The target is a PqqD family peptide modification chaperone from Clostridiaceae.

Target sequence: MIKDTQYILNPDYELRRLQNQLVLTEKNSANTNSELILLNSTGELIIENLLSKKNFKELLTIVSKAFNIQSDLILDDMNSFINNLLSKNIIIKIEK

Starting nanobody, numbered sequentially along the chain: QVQLQESGGGLVQAGGSLRLSCAASGRTFRRANTGWFRQAPGKEREFVATIFSSDGKTYYTDSVKGRFTISRDNAKNTVYLQMNSLKPDDTAVYYCAASENGGRFSVNPNDQDYWGQGTQVTVSS

Here is the predicted structure of the unmutated complex.
């Protein structure tokens, strides 16, 4: 059985629309407007799809189709972004 | 490693304009998201504007929206902040900062990877 690590947005964060743009805020912050995480178009797409659990292959396919770019051309950038989100505890792993 | 150098600050009358430059050296400019922050005397450093390297999307804090424009020139490894309709409340040291965070940029100063030394902007009435 092949084990695929799944990711999901950390429940301590919420996706909000601010001035017609999507941003992330940490729910525990008393100053939500001073602790914003801004997203570009790729970041918005990935975070929106991580409101439910996804593995890396699913995310890669979603981004590849949305921007009409071959997966191998974006593979390294996506790996770096996912690892950055993990290191900042913005997304979390779901294993078993 | 990355070095950032701001320039273009100075003294200007209210209603005037200034253009700040943030020149970068090192390998990370094209992959880094660049933002401008500012710090007025006695206040914490605050976010002003950012531009994403990958798609050029921009964000501005509310107090400068419509007056400031951030832009990027990859050939010169430089990010600019055009500041129009300046007010005395815009008086601050302006810092550029950069992060290699892909599709995200935090407005929190503590989350930035690289900082310039700052340039003073003073707006007189």
């Amino acid at each position: 059985m092949i084990k695929d690590t799944q990711y999901i947005l950390n429940p301590d964060y919420e996706l909000r629309r601010l001035q017609n743009q999507l941003v992330l805020t940490e729910k525990n912050s008393a100053n939500t407007n001073s602790e914003l995480i801004l997203l570009n178009s790729t970041g918005e797409l990935i975070i929106e799809n991580l409101l439910s659990k996804k593995n890396f292959k699913e995310l890669l396919t979603i981004v590849s189709k949305a921007f009409n770019i071959q997966s191998d051309l974006i593979l390294d950038d996506m790996n770096s972004f996912i690892n950055n989100l993990l290191s900042k505890n913005i997304i979390i792993k779901i294993e078993k | 490693q990355v070095q950032l150098q701001e320039s273009g600050g100075g003294l200007v009358q209210a209603g005037g304009s200034l253009r700040l430059s943030c020149a970068a050296s090192g390998r990370t400019f094209r992959r880094a998201n660049t933002g401008w922050f500012r710090q007025a005397p006695g206040k914490e450093r605050e976010f002003v504007a950012t531009i994403f390297s990958s798609d050029g999307k921009t964000y501005y804090t509310d107090s400068v929206k419509g007056r400031f424009t951030i832009s990027r020139d990859n050939a010169k490894n430089t990010v600019y902040l055009q500041m129009n309709s300046l007010k005395p409340d815009d008086t601050a040291v302006y810092y550029c900062a950069a992060s290699e965070n892909g599709g995200r940029f935090s407005v929190n100063p503590n989350d930035q990877d690289y900082w310039g030394q700052g340039t003073q902007v003073t707006v007189s009435s």

All structures and binding outcomes described here come from computation rather than experiment.

## Round 1: position 105

Changing F to I at position 105, in CDR3, gives a poorer predicted binder than the starting design, which remains the current lead. Either residue touches target L38 and shares a backbone hydrogen bond with it. The cost may be indirect: binder F47 loses target L38, and binder Y59 loses its hydrogen bond to target L39.

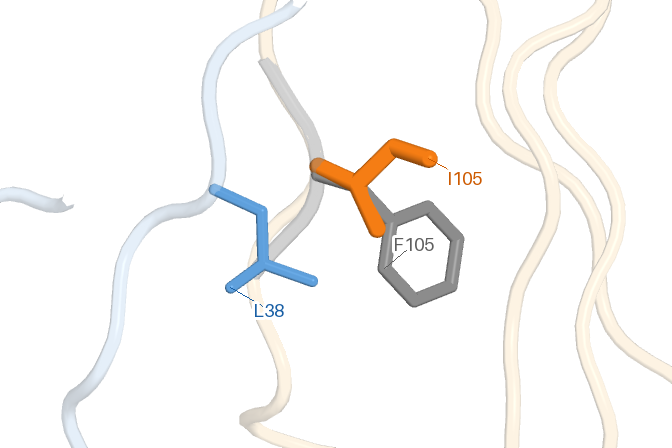
F to I at position 105 beside target L38, with the old side chain gray, the new one orange and the target blue. Only one of the repeated predictions is pictured each time, with dashes for its possible hydrogen bonds; some don't hold up in repeat predictions, and the text doesn't count them.

## Round 2: position 107

With V to N at position 107, the nanobody is a comparable predicted binder, and the mutation is dropped. Asparagine adds a hydrogen bond to the backbone of target L36 but gives up valine's contact with target S34 and L38, apparently an even trade.

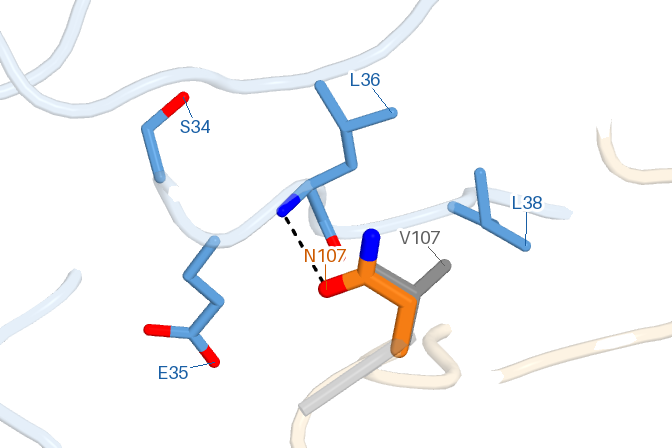
V to N at position 107, with target S34, E35, L36 and L38.

## Round 3: positions 32, 57, 101 and 107

Combining A to L at position 32, K to R at 57, N to K at 101 and V to T at 107 produces a better predicted binder, which becomes the current lead.

Binder R57 preserves the salt bridge to target E44 and also reaches target Q21 and S41. Binder T107, with both a hydroxyl and a methyl group, adds a hydrogen bond to the target's L36 backbone while still touching L38. Binder K101 loses asparagine's hydrogen bond to target N84, and position 32 has no lasting target contact either way. No single mutation can be credited.

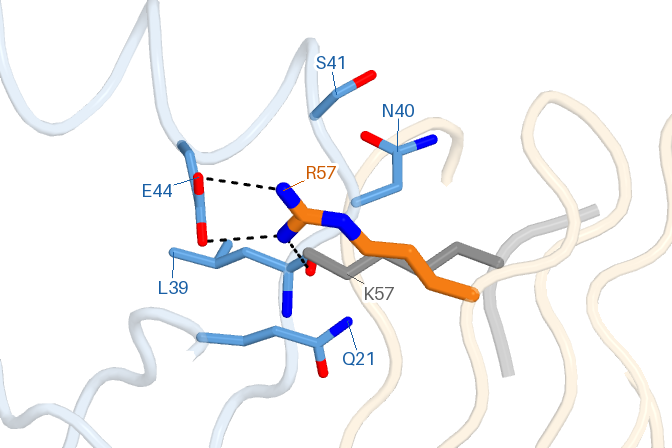
K to R at position 57, with target Q21, L39, N40, S41 and E44.

## Round 4: position 59

Y to E at position 59, in CDR2, makes a far poorer predicted binder. Tyrosine lies against target Q21 and L38, whereas the variant cannot be placed reliably on the target. A short, charged side chain is probably ill suited to covering that leucine.

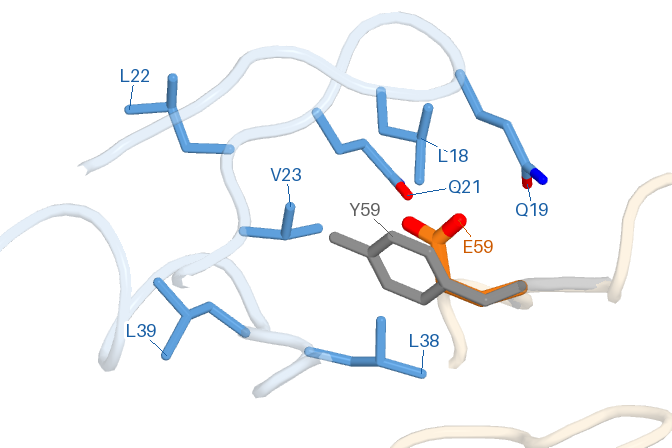
Y to E at position 59, overlaid on the earlier pose near target Q21 and L38.

## Round 5: positions 59, 105, 107 and 108

The variant with Y to H at position 59, F to Y at 105, T to I at 107 and N to K at 108 is a much poorer predicted binder. Binder H59 hydrogen-bonds to target Q19 and Q21, and positions 105 and 108 keep their partners. However, binder I107 lacks threonine's extra hydrogen bond, and the salt bridge from binder D111 to target K88 disappears. The blame cannot be apportioned.

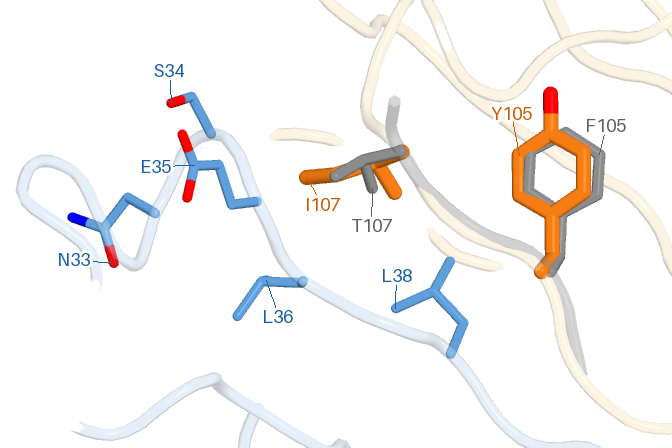
T to I at position 107 and F to Y at 105, with target S34, E35, L36 and L38.

## Round 6: position 101

Reverting K to N at position 101 leaves a similar predicted binder, so lysine stays. The hydrogen bond to target N84 returns, but binder R104 again sits near the like-charged target K88. This suggests that the gain in round 3 comes from among the other mutations.

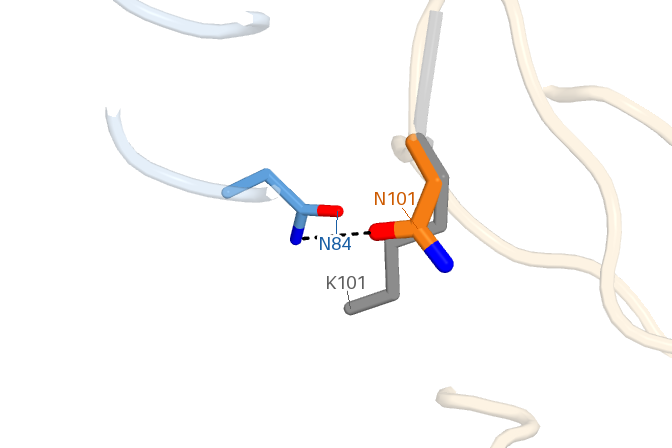
K to N at position 101, beside target N84.

## Round 7: positions 55, 59, 105 and 106

Together, D to Q at position 55, Y to K at 59, F to H at 105 and S to D at 106 yield a far poorer predicted binder. Its placement is too uncertain to assign contacts. In the current lead, D55 hydrogen-bonds to target S41, and binder S106 to target E35. Putting an acid beside that glutamate may hurt, as may losing the tyrosine.

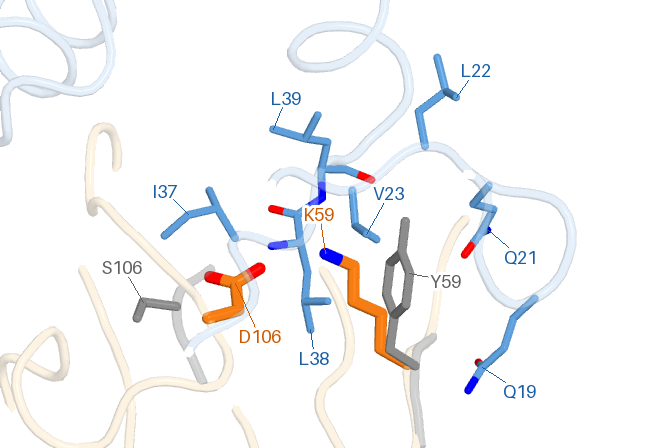
Y to K at position 59 and S to D at 106, overlaid on the earlier pose near target Q21, I37 and L38.

## Round 8: positions 54, 55, 57 and 59

Rewriting CDR2 with S to T at position 54, D to W at 55, R to M at 57 and Y to H at 59 gives a much poorer predicted binder. No dependable model of the complex emerges. The replaced residues supply hydrogen bonds to target N40 and S41 and the salt bridge to target E44, a polar network that tryptophan and methionine are unlikely to sustain.

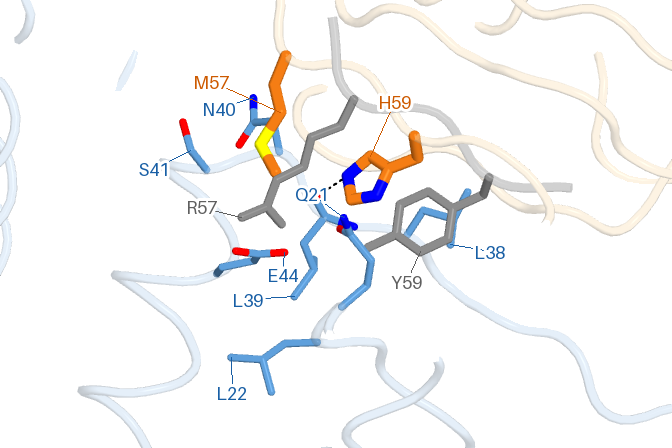
Y to H at position 59 and R to M at 57, with target Q21, L38, N40 and E44.

## Round 9: position 103

G to S at position 103 results in a roughly equivalent predicted binder, and glycine is retained. Serine keeps the backbone hydrogen bond with target N40, bonds further to that residue and touches target T42 and F81. A small side chain seems to fit, though its added contacts bring no evident benefit.

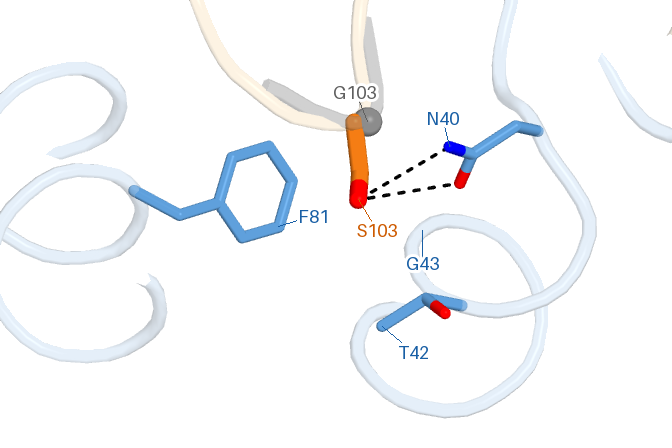
G to S at position 103, with target N40, T42, G43 and F81.

## Round 10: position 104

With R to Y at position 104, the design is a better predicted binder and takes over as the current lead. Arginine rests against target I37, F81 and I90 and hydrogen-bonds to target N84. Tyrosine forgoes that bond and contacts target I37, N84, L85, K88 and I90. An aromatic ring plausibly suits this largely nonpolar patch between strand and helix better than a charged group does.

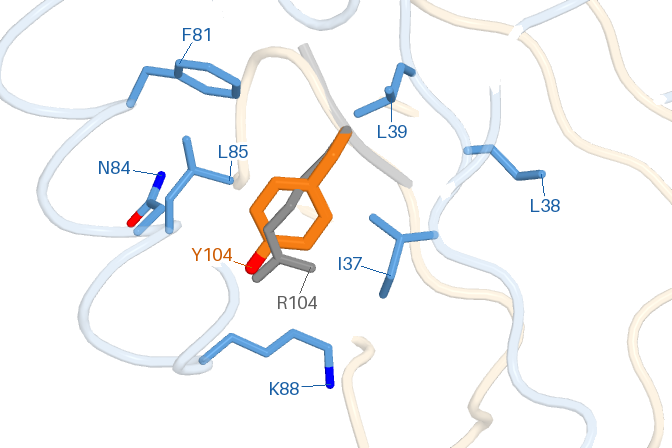
R to Y at position 104, with target I37, F81, N84, L85 and K88.

## Round 11: position 111

D to E at position 111 gives a predicted binder on a par with the current lead and is not kept. The longer acid maintains the salt bridge to target K88 and avoids the nearby negative charge of target E35, to no clear advantage.

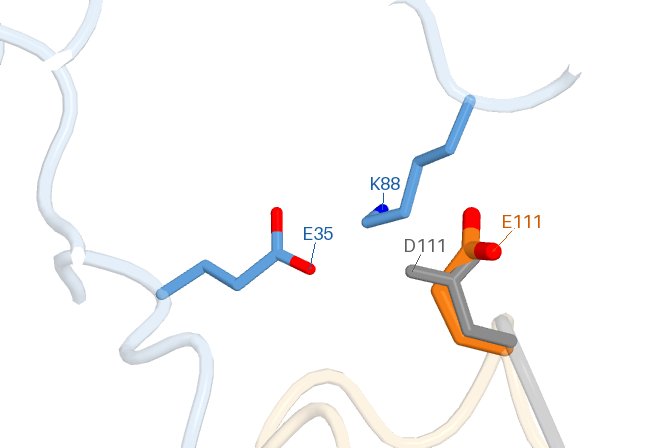
D to E at position 111, with target E35 and K88.

## Round 12: position 58

After T to L at position 58, the nanobody is about as good a predicted binder as before, and threonine stays. Both residues merely graze target Q21, which may explain the indifference.

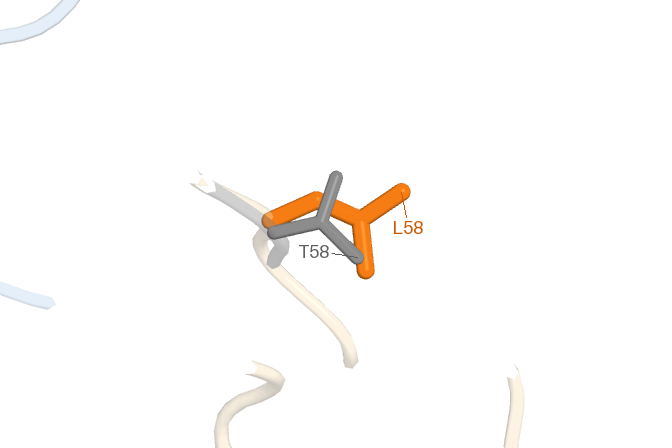
T to L at position 58, with no target residue near enough to draw.

## Round 13: position 104

Y to N at position 104 makes a poorer predicted binder. Asparagine hydrogen-bonds to target N84 and K88 but no longer reaches target I37 or L85, and binder D111 loses its salt bridge. As with arginine, polar bonds here appear to be worth less than the ring's nonpolar coverage.

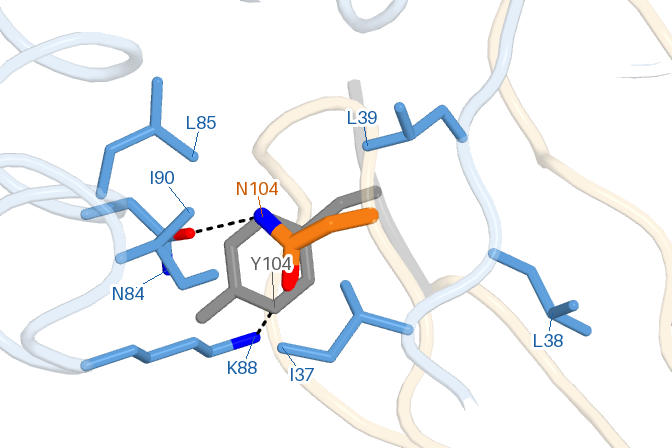
Y to N at position 104, with target I37, N84, L85, K88 and I90.

## Round 14: positions 52, 58, 104 and 111

A design carrying F to E at position 52, T to V at 58, Y to K at 104 and D to S at 111 is a far poorer predicted binder. Binder E52 hydrogen-bonds to target N40 but surrenders phenylalanine's contact with target L38 and L39. Binder K104 returns a charge to the nonpolar patch, and binder S111 cannot form a salt bridge with target K88. Any of these could contribute.

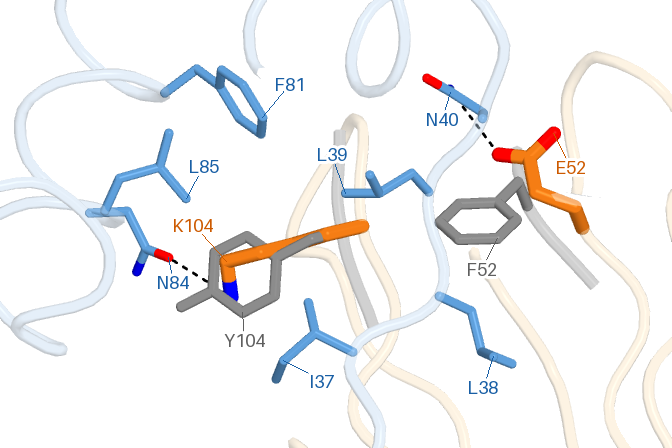
Y to K at position 104 and F to E at 52, with target I37, L38, N40, F81 and N84.

## Round 15: positions 52, 104, 106 and 111

F to Y at position 52, Y to K at 104, S to D at 106 and D to W at 111 add up to a much poorer predicted binder. The complex cannot be modelled with confidence, so explanations are tentative. The variant removes the ring at 104 and the acid that pairs with target K88, while introducing an acid where serine meets target E35.

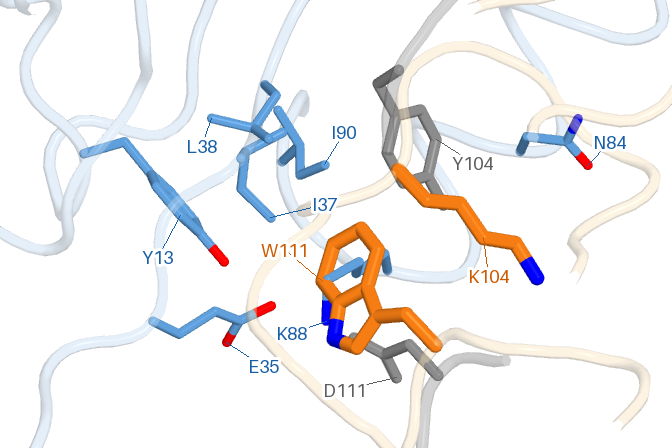
Y to K at position 104 and D to W at 111, overlaid on the earlier pose near target E35, I37, N84 and K88.

## Round 16: position 102

Changing G to P at position 102 creates a better predicted binder, now the current lead. Glycine only brushes target F81 and N84, whereas proline settles against D77 and S80 on the same target helix. Proline may also stiffen CDR3 in a useful shape. The gain comes even though binder Y104 loses target I90 and binder F105 no longer leans against target L38.

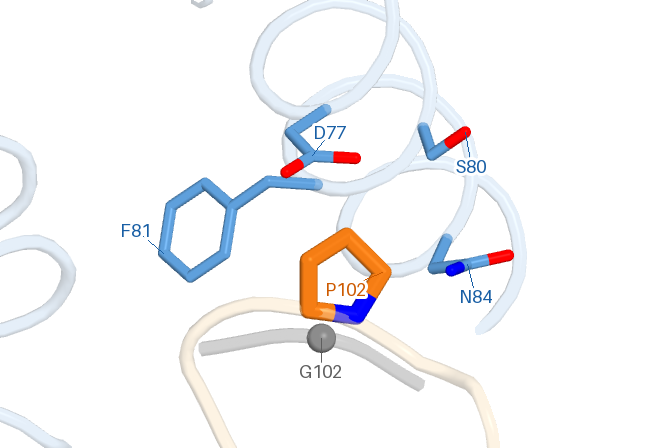
G to P at position 102, with target D77, S80, F81 and N84.

## Round 17: position 106

S to T at position 106 yields a comparable predicted binder and is set aside. Threonine touches target E35 without serine's hydrogen bond, but binder N108 now supplies one, perhaps compensating.

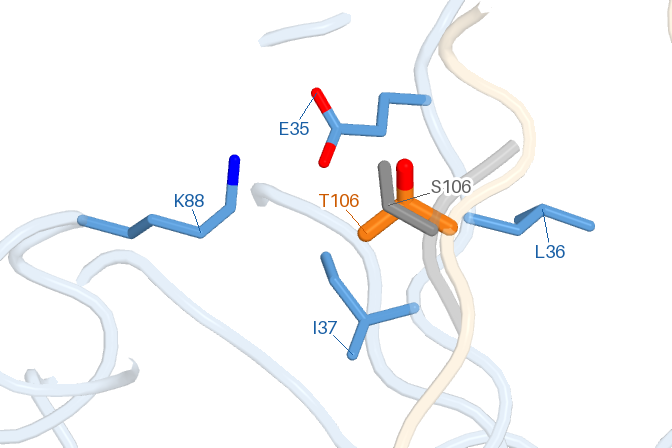
S to T at position 106, with target E35, L36, I37 and K88.

## What the predictions favor

The best design is that of round 16, a far better predicted binder than the starting nanobody, with a confidently modelled interface. It carries L32, R57, K101, P102, Y104 and T107.

Final sequence: QVQLQESGGGLVQAGGSLRLSCAASGRTFRRLNTGWFRQAPGKEREFVATIFSSDGRTYYTDSVKGRFTISRDNAKNTVYLQMNSLKPDDTAVYYCAASEKPGYFSTNPNDQDYWGQGTQVTVSS

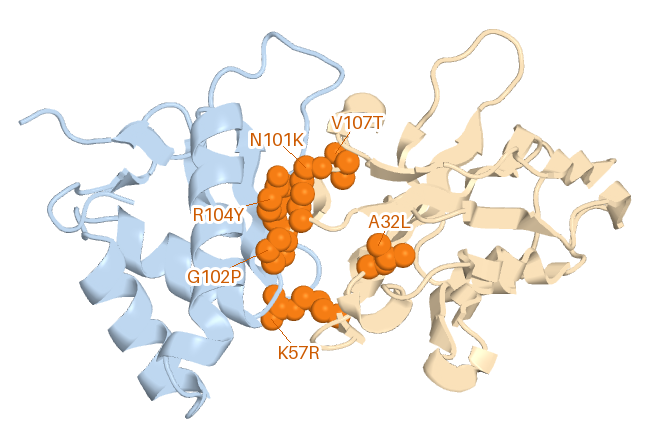
The final complex, with the target pale blue, the binder pale orange and the side chains that differ from the start as orange spheres.

The predictions favor a CDR3 whose backbone at positions 103, 105 and 107 hydrogen-bonds to target N40, L38 and L36, respectively. Along this loop, the clearest gains come from tyrosine at 104, covering the patch around target I37 and L85, and proline at 102, against the helix. Phenylalanine is preferred to isoleucine at 105. Threonine at 107 has support only as part of a group, and either acid at 111 can pair with target K88.

In CDR2, the favored designs keep aromatic F52 and Y59 against target L38, with direct evidence only for Y59. Polar binder residues S54, D55 and R57 meet target N40, S41 and E44.

The predictions argue against glutamate at 59 and against trading the ring at 104 for a charged or small polar residue. Less certainly, they disfavor acids at 52 or 106 and nonpolar replacements at 55, 57 or 111. Extra hydrogen bonds alone bring no clear predicted gain, particularly when they cost nonpolar contact.